Swapping antibody side chains against a thioesterase domain-containing protein

The target was a thioesterase domain-containing protein, possibly just one domain of it. The site was a stretch of beta strands and adjoining loops, with hydrophobic side chains among charged ones, and the binder was an antibody Fv.

Target sequence: MQIRTHLSIQRKWVGQALEVETDHFARASLVTTDAMVVDERGLVHGGFSFGLADYAAMLAVNHPNVVLTSVRVNFVHPVKVGDILLALARVVEKKENKRKVQVEIRVADHAVLEGEFYCVILEKHVFDIVGSSEN

Starting Fv: VH: QVQLVQSGAEVKKPGASVKVSCKASGYTFTKDYIHWVRQAPGQGLEWMGYILPELDVAKYAQNFQDRVTMTRDTSISTAYMELSRLRSDDTAVYYCARPDNWKLIEKVKYYWGQGTTVTVSS VL: DIVMSQSPSSLSASVGDRVTITCKSSQSVKLPYSSKNLLAWYQQKPGKSPKLLIYWASNLQSGVPDRFSGSGSGTDFTLTISSLQPEDFATYYCQQTDDPYTFGQGTKLEIK

Folding the sequences together gives this model.
């Protein structure tokens, strides 16, 4: 497993890579903690499920210049503090530099998030593309 | 073929501990949950918890939280459930199980170990 | 925790009969904003591990005969065997798969 993207990402907030097959498939996991809850009942903010899903999708493409362009996501079950999230991401469409990645996150044997992640592989870092007009 | 093969039957005294093993084959052991479920004689099934082996992290059912430990040895693809301070009502068949319920790859399969009988008697 | 209650606790029937087993949960196992119900049905024969029959209340597991079906939503669920066969002698369990996971107490099906 050689990870080529998101190398500086904070694993405690978005998860840990478990398996990566470049431009095909990725698995990742996030252990939810008290820092992620929205209330005293232990409901985890949906942003952490989304963060894990996005990370898994980018890992499935695994290119240093991949950027996310749009998503379609359903939050299909609440997440409770202490839940161990497991994400599966699969590249299902490739067209030139564009990729469509399907993602599912589950806790044990039920889904908590399902989505489609649309991204592009740029020729160089996105900041090098939106550089100054005086260049 | 996914297979879960458990250790053999055990007879224990009250107050002792038991450690049941579950050896996995036919898939990548570390990359999915392993559940533990027990069944007392003539009773229903009782969920005890799960472990995600790659991270060595577990979630326990509240009833067992102070007595159960779930661990693994990734080098031999084996999960363990240890139950301490055994009582006679801990007499049961203990199962490991691996749900494989991924809509994305159209897999909904539950793999179960053959069970391990633990008898707790004076 | 969610309590799962099955009825009846035991049942005797003849080959060819239609049988139903019910399962009630103490709170809804239907996902908010979804049609999914986190409810499974298992079959267990003596000395054997449980076998999954139905997931998400009504979805038939691969390799399970189509005489088995599941229905219900929210708190009330039913497993139906449309034409009982000799091999259907077993104990049947419902399970909710929300957190924490819990099983019903079981229904023993005996063939006359």
């Amino acid at each position: 497993m050689q990870i080529r993207t998101h190398l500086s990402i904070q694993r405690k907030w978005v998860g840990q890579a478990l398996e990566v097959e470049t431009d095909h498939f990725a698995r990742a996991s996030l252990v939810t903690t008290d820092a992620m809850v929205v209330d005293e009942r232990g409901l985890v903010h949906g942003g952490f499920s989304f963060g894990l899903a996005d990370y898994a999708a980018m890992l499935a493409v695994n290119h240093p210049n991949v950027v996310l362009t749009s998503v379609r996501v359903n939050f299909v079950h609440p997440v409770k503090v202490g839940d161990i999230l497991l994400a599966l991401a699969r590249v299902v469409e490739k067209k030139e530099n564009k990729r469509k990645v399907q993602v599912e996150i589950r806790v044990a044997d039920h889904a908590v998030l399902e989505g489609e992640f649309y991204c592009v592989i740029l020729e160089k870092h996105v900041f090098d593309i939106v550089g100054s007009s005086e260049n | 073929q996914v297979q879960l093969v458990q250790s053999g039957a055990e007879v224990k005294k009250p107050g002792a501990s038991v450690k049941v093993s579950c050896k996995a084959s036919g898939y990548t052991f570390t990359k999915d949950y392993i559940h533990w479920v027990r069944q007392a004689p003539g009773q229903g099934l009782e969920w005890m918890g799960y472990i995600l082996p790659e991270l060595d992290v577990a979630k326990y059912a509240q009833n067992f939280q102070d007595r159960v430990t779930m661990t693994r040895d990734t080098s031999i693809s084996t999960a363990y459930m240890e139950l301490s301070r055994l009582r006679s009502d801990d007499t049961a068949v203990y199962y490991c199980a691996r749900p494989d319920n991924w809509k994305l790859i159209e897999k909904v399969k539950y793999y179960w170990g053959q069970g391990t009988t633990v008898t707790v008697s004076s | 925790d969610i309590v799962m209650s099955q009825s009846p606790s035991s049942l005797s029937a003849s080959v060819g009969d239609r049988v139903t087993i019910t399962c009630k949960s103490s709170q809804s196992v239907k996902l908010p904003y979804s049609s999914k119900n986190l409810l499974a049905w298992y079959q267990q024969k003596p000395g054997k591990s449980p076998k999954l029959l139905i997931y998400w209340a009504s979805n038939l597991q691969s390799g399970v005969p189509d005489r088995f079906s599941g229905s219900g939503s929210g708190t009330d669920f039913t497993l139906t065997i449309s034409s009982l066969q000799p091999e259907d002698f077993a104990t049947y369990y419902c399970q909710q798969t929300d957190d924490p996971y819990t099983f019903g107490q079981g229904t023993k099906l005996e063939i006359k």

Nothing was tested at the bench, so all structures and effects on binding here are a model's predictions. Numbering runs sequentially along each chain and follows no antibody scheme.

At the start, the heavy-chain loops covered target I84, L86 and A108, while the light chain lay against target H77, D109 and H110. Each design was made from the best one so far, the baseline, and compared with it.

Heavy-chain Y33->V + W102->Y ranked about level with the starting baseline. In CDR-H1, Y33 had hydrogen-bonded to the target backbone and rested against target I84, L86, V107 and A108, whereas valine reached only A108. In CDR-H3, Y102 left the tryptophan's patch around target L86 and R106 and hydrogen-bonded to target E19. The pose shifted, and new contacts, including a salt bridge from heavy-chain E54 to target R27, may have offset the losses. Neither swap was kept.

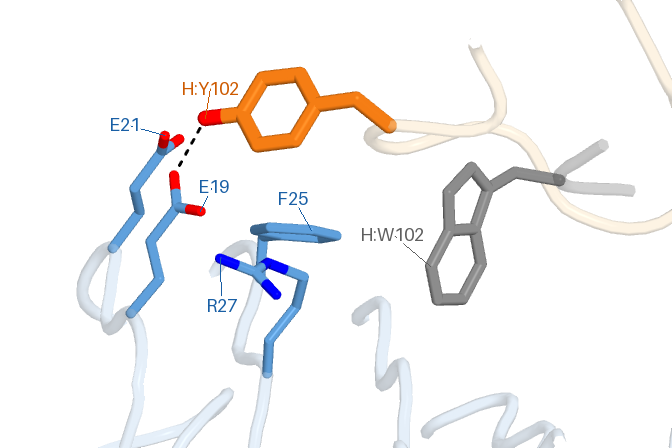
Heavy-chain W102->Y near target E19 and R27, with the old binder laid onto the new pose, the old side chain gray, the new one orange and target residues blue. Only one of the repeated predictions is pictured each time, with dashes for its possible hydrogen bonds; some don't hold up in repeat predictions, and the text doesn't count them.

Heavy-chain Y33->D + E54->Y + L104->I scored far below the baseline. Originally, heavy-chain E54 had touched target L18, and heavy-chain L104 had met target L88 and Q102. The variant could not be placed reliably, so its contacts are unknown. Putting a short, charged aspartate on the tyrosine's hydrophobic patch was a plausible cause, though it was not isolated.

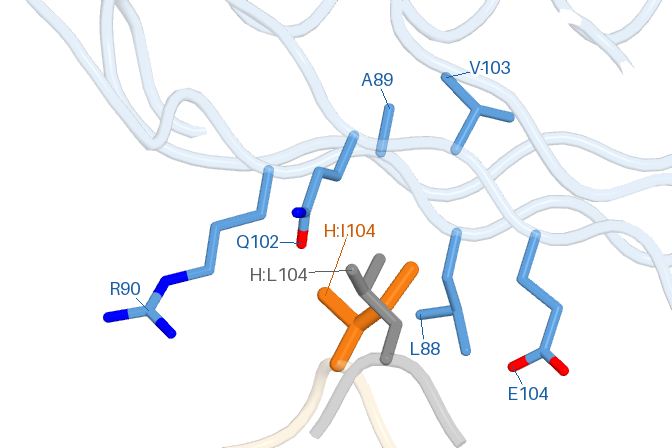
Heavy-chain L104->I with target L88, R90, Q102 and E104.

Light-chain L31->K outperformed the baseline in silico and was carried forward. This CDR-L1 leucine had leaned on target H77. Lysine kept that contact and added a hydrogen bond to the backbone of target V76, probably because it offers both a long hydrocarbon stem and a donor at the tip. Elsewhere, heavy-chain K31 and E54 gained salt bridges to target E19 and R27 respectively, and light-chain D99 no longer sat near the like charge of target D83, so the benefit may not have been purely local.

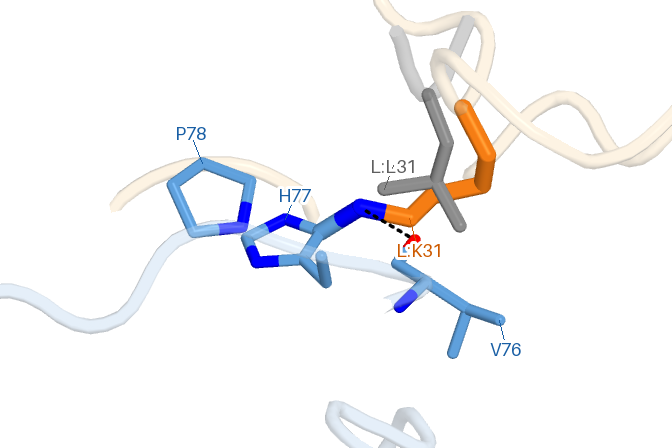
Light-chain L31->K beside target V76, H77 and P78.

Light-chain D98->Y left the ranking essentially unchanged and was not adopted. In CDR-L3, tyrosine preserved the backbone hydrogen bond to target H77 but replaced the aspartate's side-chain hydrogen bond with packing. Light-chain P32 also came against target H77 and P78. It looked like an even trade of polar for nonpolar contact.

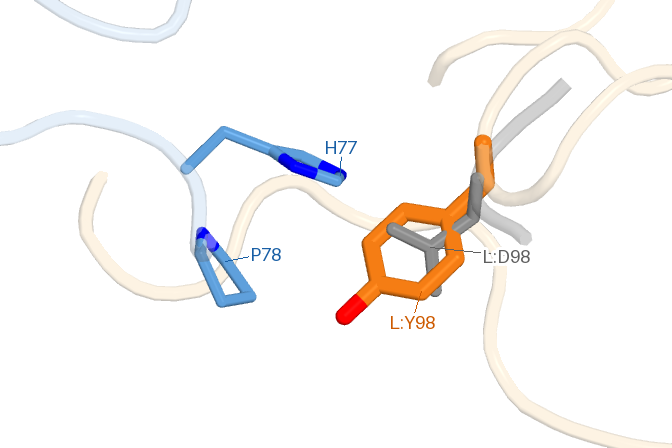
Light-chain D98->Y beside target H77 and P78.

With heavy-chain Y33->S + heavy-chain E54->F + light-chain K31->I, the modelled interface deteriorated sharply. The swaps removed the tyrosine bonded to the backbone of target I84 and R106, the glutamate paired with target R27, and the lysine bonded to target V76. No trustworthy pose emerged, and the blame could not be divided among them.

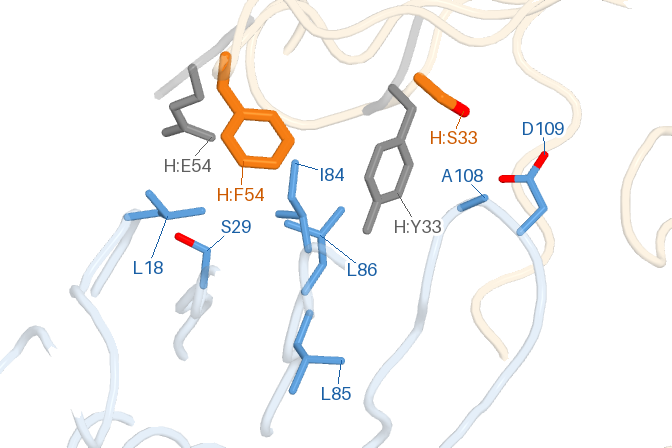
Heavy-chain Y33->S + E54->F with target L18, I84, L86 and A108.

Heavy-chain A58->V + W102->L ranked much lower than the baseline. The alanine had only grazed target I84, whereas the tryptophan had spread across target L86, A87, L88 and R106. The model found no dependable placement for this variant. Leucine may have been too small to stand in for the indole ring, although the bulkier valine could also have disturbed CDR-H2.

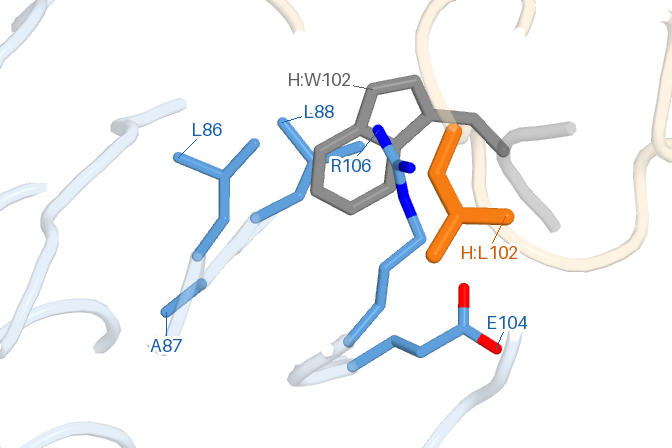
Heavy-chain W102->L with target L86, A87, L88 and R106.

Heavy-chain V57->A + light-chain T97->Y scored above the baseline, and both swaps were kept. In CDR-H2, alanine largely withdrew from target V31 and I84, where valine had been seated. In CDR-L3, tyrosine did what threonine had done, lying against target D109 with a backbone hydrogen bond to target H110. Heavy-chain Y33 gained contact with target R106, while heavy-chain E54 lost its salt bridge. These contacts did not clearly explain the gain or show which swap supplied it.

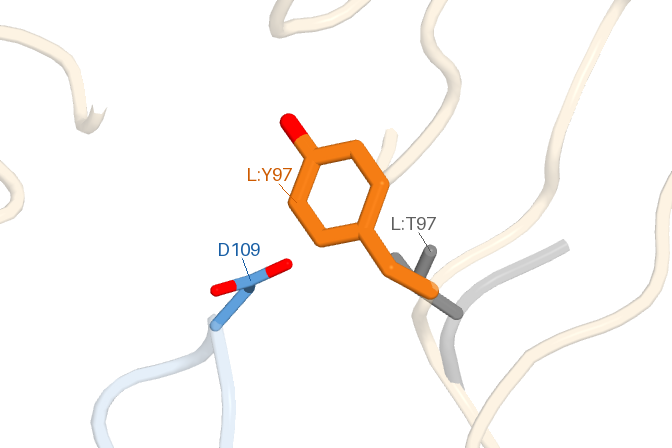
Light-chain T97->Y beside target D109.

Heavy-chain I105->K scored about the same as the baseline and was set aside. The CDR-H3 isoleucine had just brushed target E104, and lysine only skimmed target Q102 and E104 without forming a salt bridge. Heavy-chain K31 also lost its pairing with target E19. Merely placing a positive charge near an acid brought no predicted benefit.

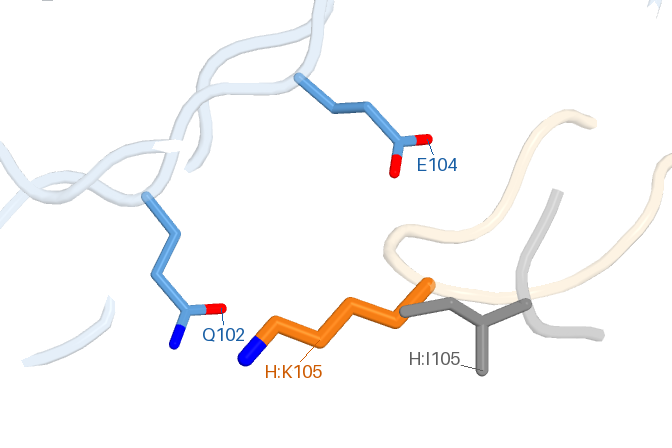
Heavy-chain I105->K near target Q102 and E104.

With heavy-chain L104->Y + heavy-chain I105->K + light-chain Q61->A, the modelled interface improved, and all three entered the baseline. By then the leucine had made only glancing contact with target E104, and tyrosine settled against that residue. Heavy-chain K105 now lay along target E114 and formed a salt bridge with it. Light-chain position 61 had no lasting target contact before or after. Since the lysine alone had been neutral, the neighbouring tyrosine may have helped position it, although an indirect effect of the alanine could not be excluded.

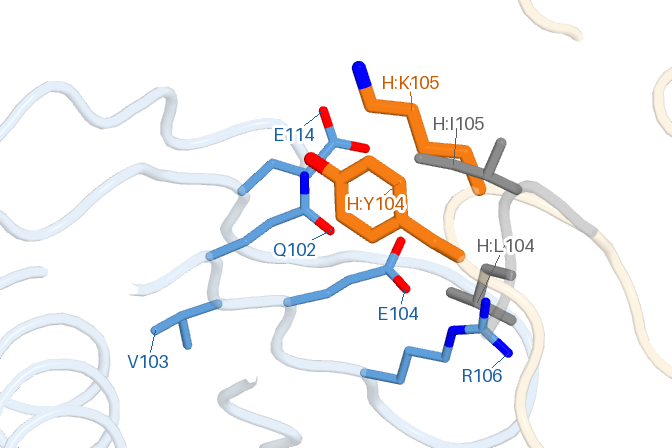
Heavy-chain L104->Y + I105->K near target E104, R106 and E114, with the old binder laid onto the new pose.

Heavy-chain W102->A underperformed the baseline in silico. The tryptophan had been resting on target E104 and R106, and alanine managed only a faint touch on target L88. New contacts from heavy-chain E106 and V108 to the target's D109 to A111 stretch did not make up the difference. This single swap suggested that the broad ring supplied useful surface coverage.

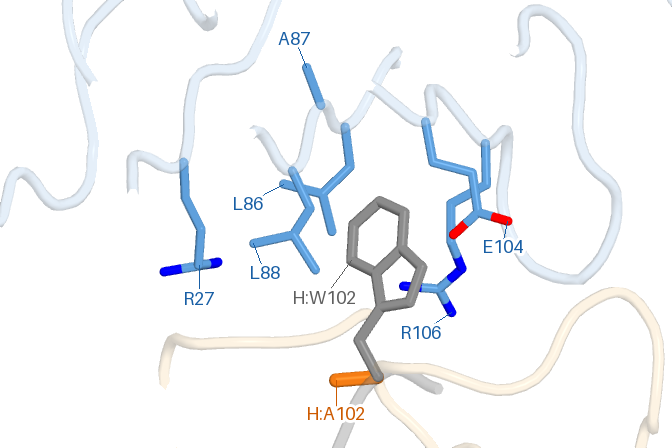
Heavy-chain W102->A with target L88, E104 and R106.

Heavy-chain Y104->V + K107->E ranked lower than the baseline. The tyrosine's contact with target E104 disappeared, as did the lysine's salt bridge to target D109, and neither replacement engaged the target consistently. Reversing a charge beside an aspartate would be expected to weaken binding, but the lost ring could have mattered too.

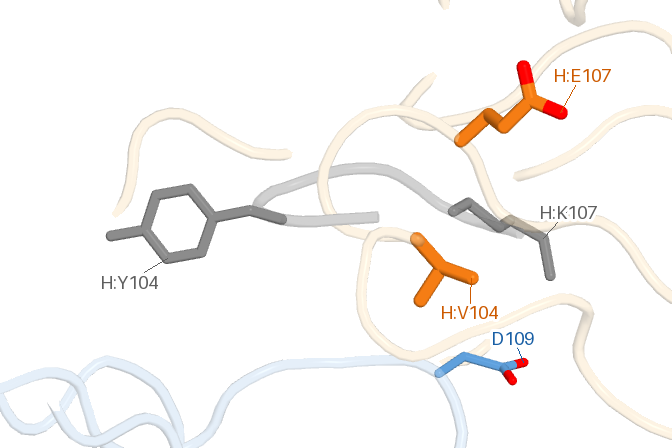
Heavy-chain Y104->V + K107->E with target D109, the old binder overlaid on the new pose.

Heavy-chain Y33->R + K59->R scored below the baseline. Heavy-chain R33 held on to target A108 and gained a salt bridge to target D109, but gave up the tyrosine's contacts with target I84, L86, R106 and V107. Heavy-chain R59 still touched target G82 but lacked the lysine's salt bridge to target D83, and heavy-chain Y50 lost hold of target I84. The new charge pair apparently could not repay those combined losses.

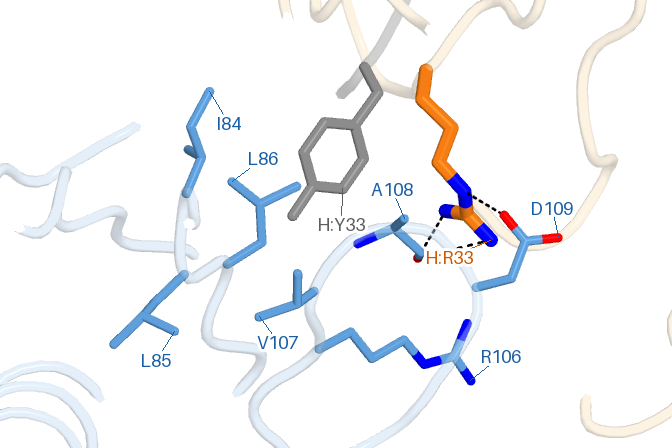
Heavy-chain Y33->R with target I84, L86, A108 and D109.

Light-chain K31->L + D98->F underperformed in silico. In this baseline the lysine no longer had a persistent target contact, and leucine restored packing against target H77. Phenylalanine also leaned on that histidine, keeping the backbone hydrogen bond but losing the side-chain one, and light-chain Y33 came away from target V76. The earlier tolerance of tyrosine at light-chain 98 pointed tentatively to the lysine swap, though its direct contacts offered no explanation.

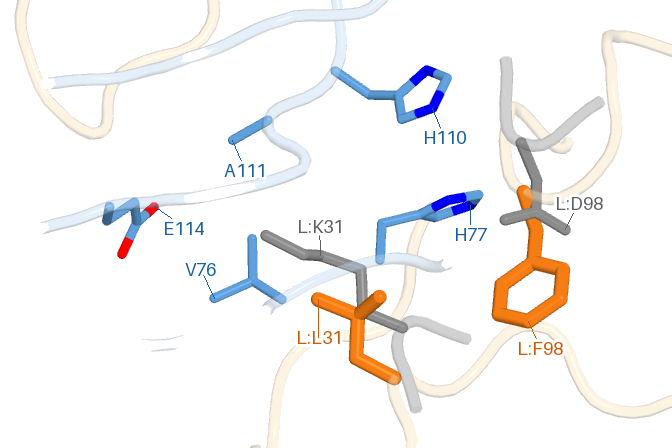
Light-chain K31->L + D98->F with target V76, H77 and H110.

Heavy-chain A57->F ranked far below the baseline. Phenylalanine pressed against target I84, which alanine had scarcely reached. However, heavy-chain Y33 lost its hydrogen bonds to the backbone of target I84 and R106, and heavy-chain Y50 lost its own to target I84. The large ring probably crowded those tyrosines out of position, gaining contact at its neighbours' expense.

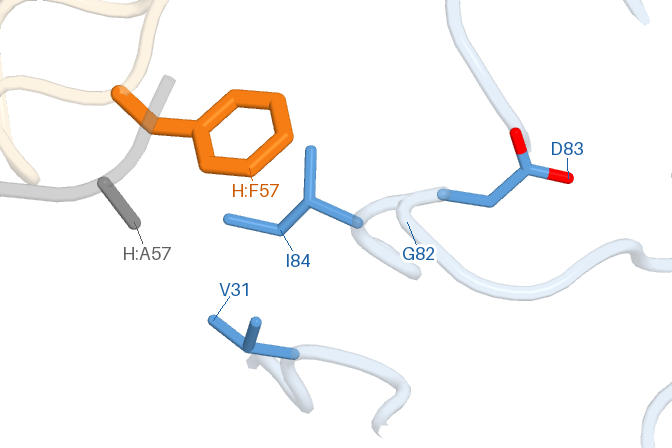
Heavy-chain A57->F beside target V31, G82, D83 and I84.

After heavy-chain E106->D, the modelled interface deteriorated. Neither acid made a stable contact with the target. Heavy-chain K59 lost its packing against target G82, while heavy-chain A57 and V108 gained contacts with target I84 and D109 respectively. These changes did not account for the drop, although the shorter side chain might have altered the preferred shape of CDR-H3.

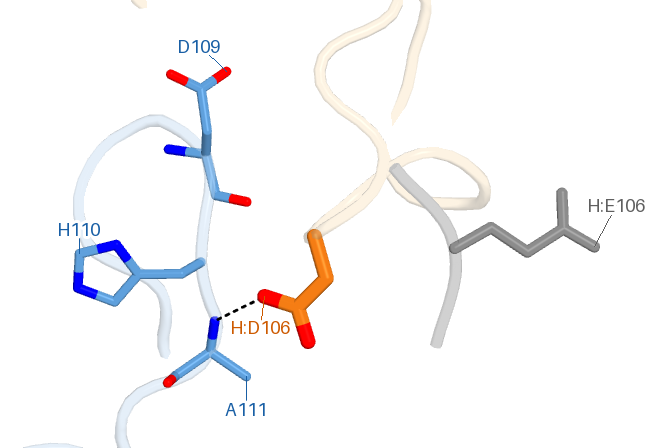
Heavy-chain E106->D near target D109, H110 and A111, with the old binder laid onto the new pose.

Heavy-chain Y104->L + light-chain K31->L + light-chain Y97->T scored far below the baseline. All three restored starting residues, and each touched the target: heavy-chain L104 at target L88, Q102 and E104, light-chain L31 at target H77, and light-chain T97 at target D109 and H110. Yet light-chain D99 again approached the like charge of target D83, and packing on target S29, V76 and G82 was lost. The replaced residues may together have supported a better overall fit.

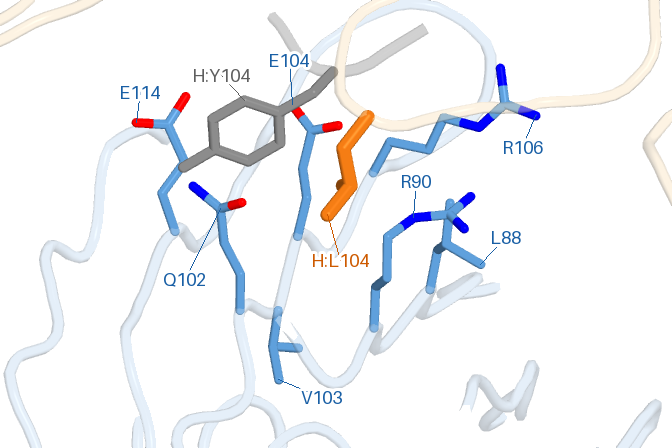
Heavy-chain Y104->L with target L88, Q102 and E104.

Heavy-chain Y33->N underperformed the baseline in silico by a wide margin. Asparagine kept a hydrogen bond to the backbone of target A108 but lost those to target I84 and R106, along with all the ring's packing. Heavy-chain Y50 and L52 also lost interactions with target I84. A short polar side chain seemed unable to replace tyrosine's combination of reach and hydrophobic surface.

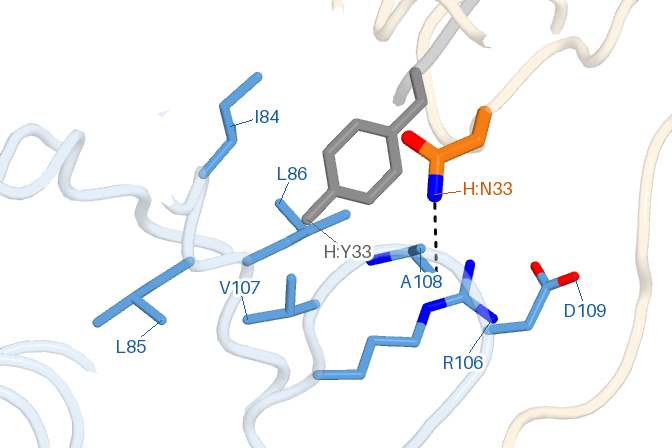
Heavy-chain Y33->N with target I84, L86, R106 and A108.

The best design overall carried heavy-chain V57->A + L104->Y + I105->K and light-chain L31->K + Q61->A + T97->Y. It ranked far higher than the starting Fv, and its interface was predicted with confidence.

Final Fv: VH: QVQLVQSGAEVKKPGASVKVSCKASGYTFTKDYIHWVRQAPGQGLEWMGYILPELDAAKYAQNFQDRVTMTRDTSISTAYMELSRLRSDDTAVYYCARPDNWKYKEKVKYYWGQGTTVTVSS VL: DIVMSQSPSSLSASVGDRVTITCKSSQSVKKPYSSKNLLAWYQQKPGKSPKLLIYWASNLASGVPDRFSGSGSGTDFTLTISSLQPEDFATYYCQQYDDPYTFGQGTKLEIK

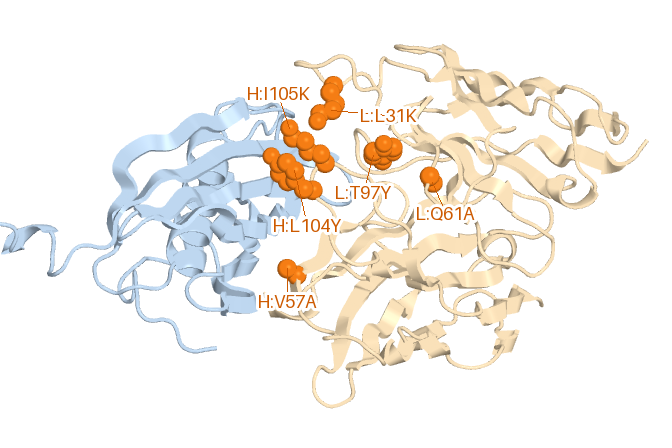
The whole final complex, with the target pale blue, the binder pale orange and side chains that differ from the start as orange spheres.

The predictions favored an aromatic core over target I84, L86 and A108, with heavy-chain Y33 and Y50 both packing and hydrogen-bonding to the target backbone. Beside them, they favored a small residue at heavy-chain 57. In CDR-H3 they favored broad rings, with heavy-chain W102 against target E104 and R106, and heavy-chain Y104 also meeting target E104.

Around that core, the preferred design matched target acids with lysines: heavy-chain K31, K59, K105 and K107 paired with target E19, D83, E114 and D109 respectively. Heavy-chain Y110 and light-chain Y97 and Y101 surrounded target D109, while light-chain D98 and D99 met target H77 and K80. Light-chain K31 and heavy-chain E106 also appeared worth keeping, despite lacking steady contacts in the final model.

The predictions argued against small polar or charged residues at heavy-chain 33, a bulky ring at heavy-chain 57, loss of the ring at heavy-chain 102 and, less certainly, an acid at heavy-chain 107. Valine at heavy-chain 33 with tyrosine at 102 was tolerated in a shifted pose, but brought no predicted gain.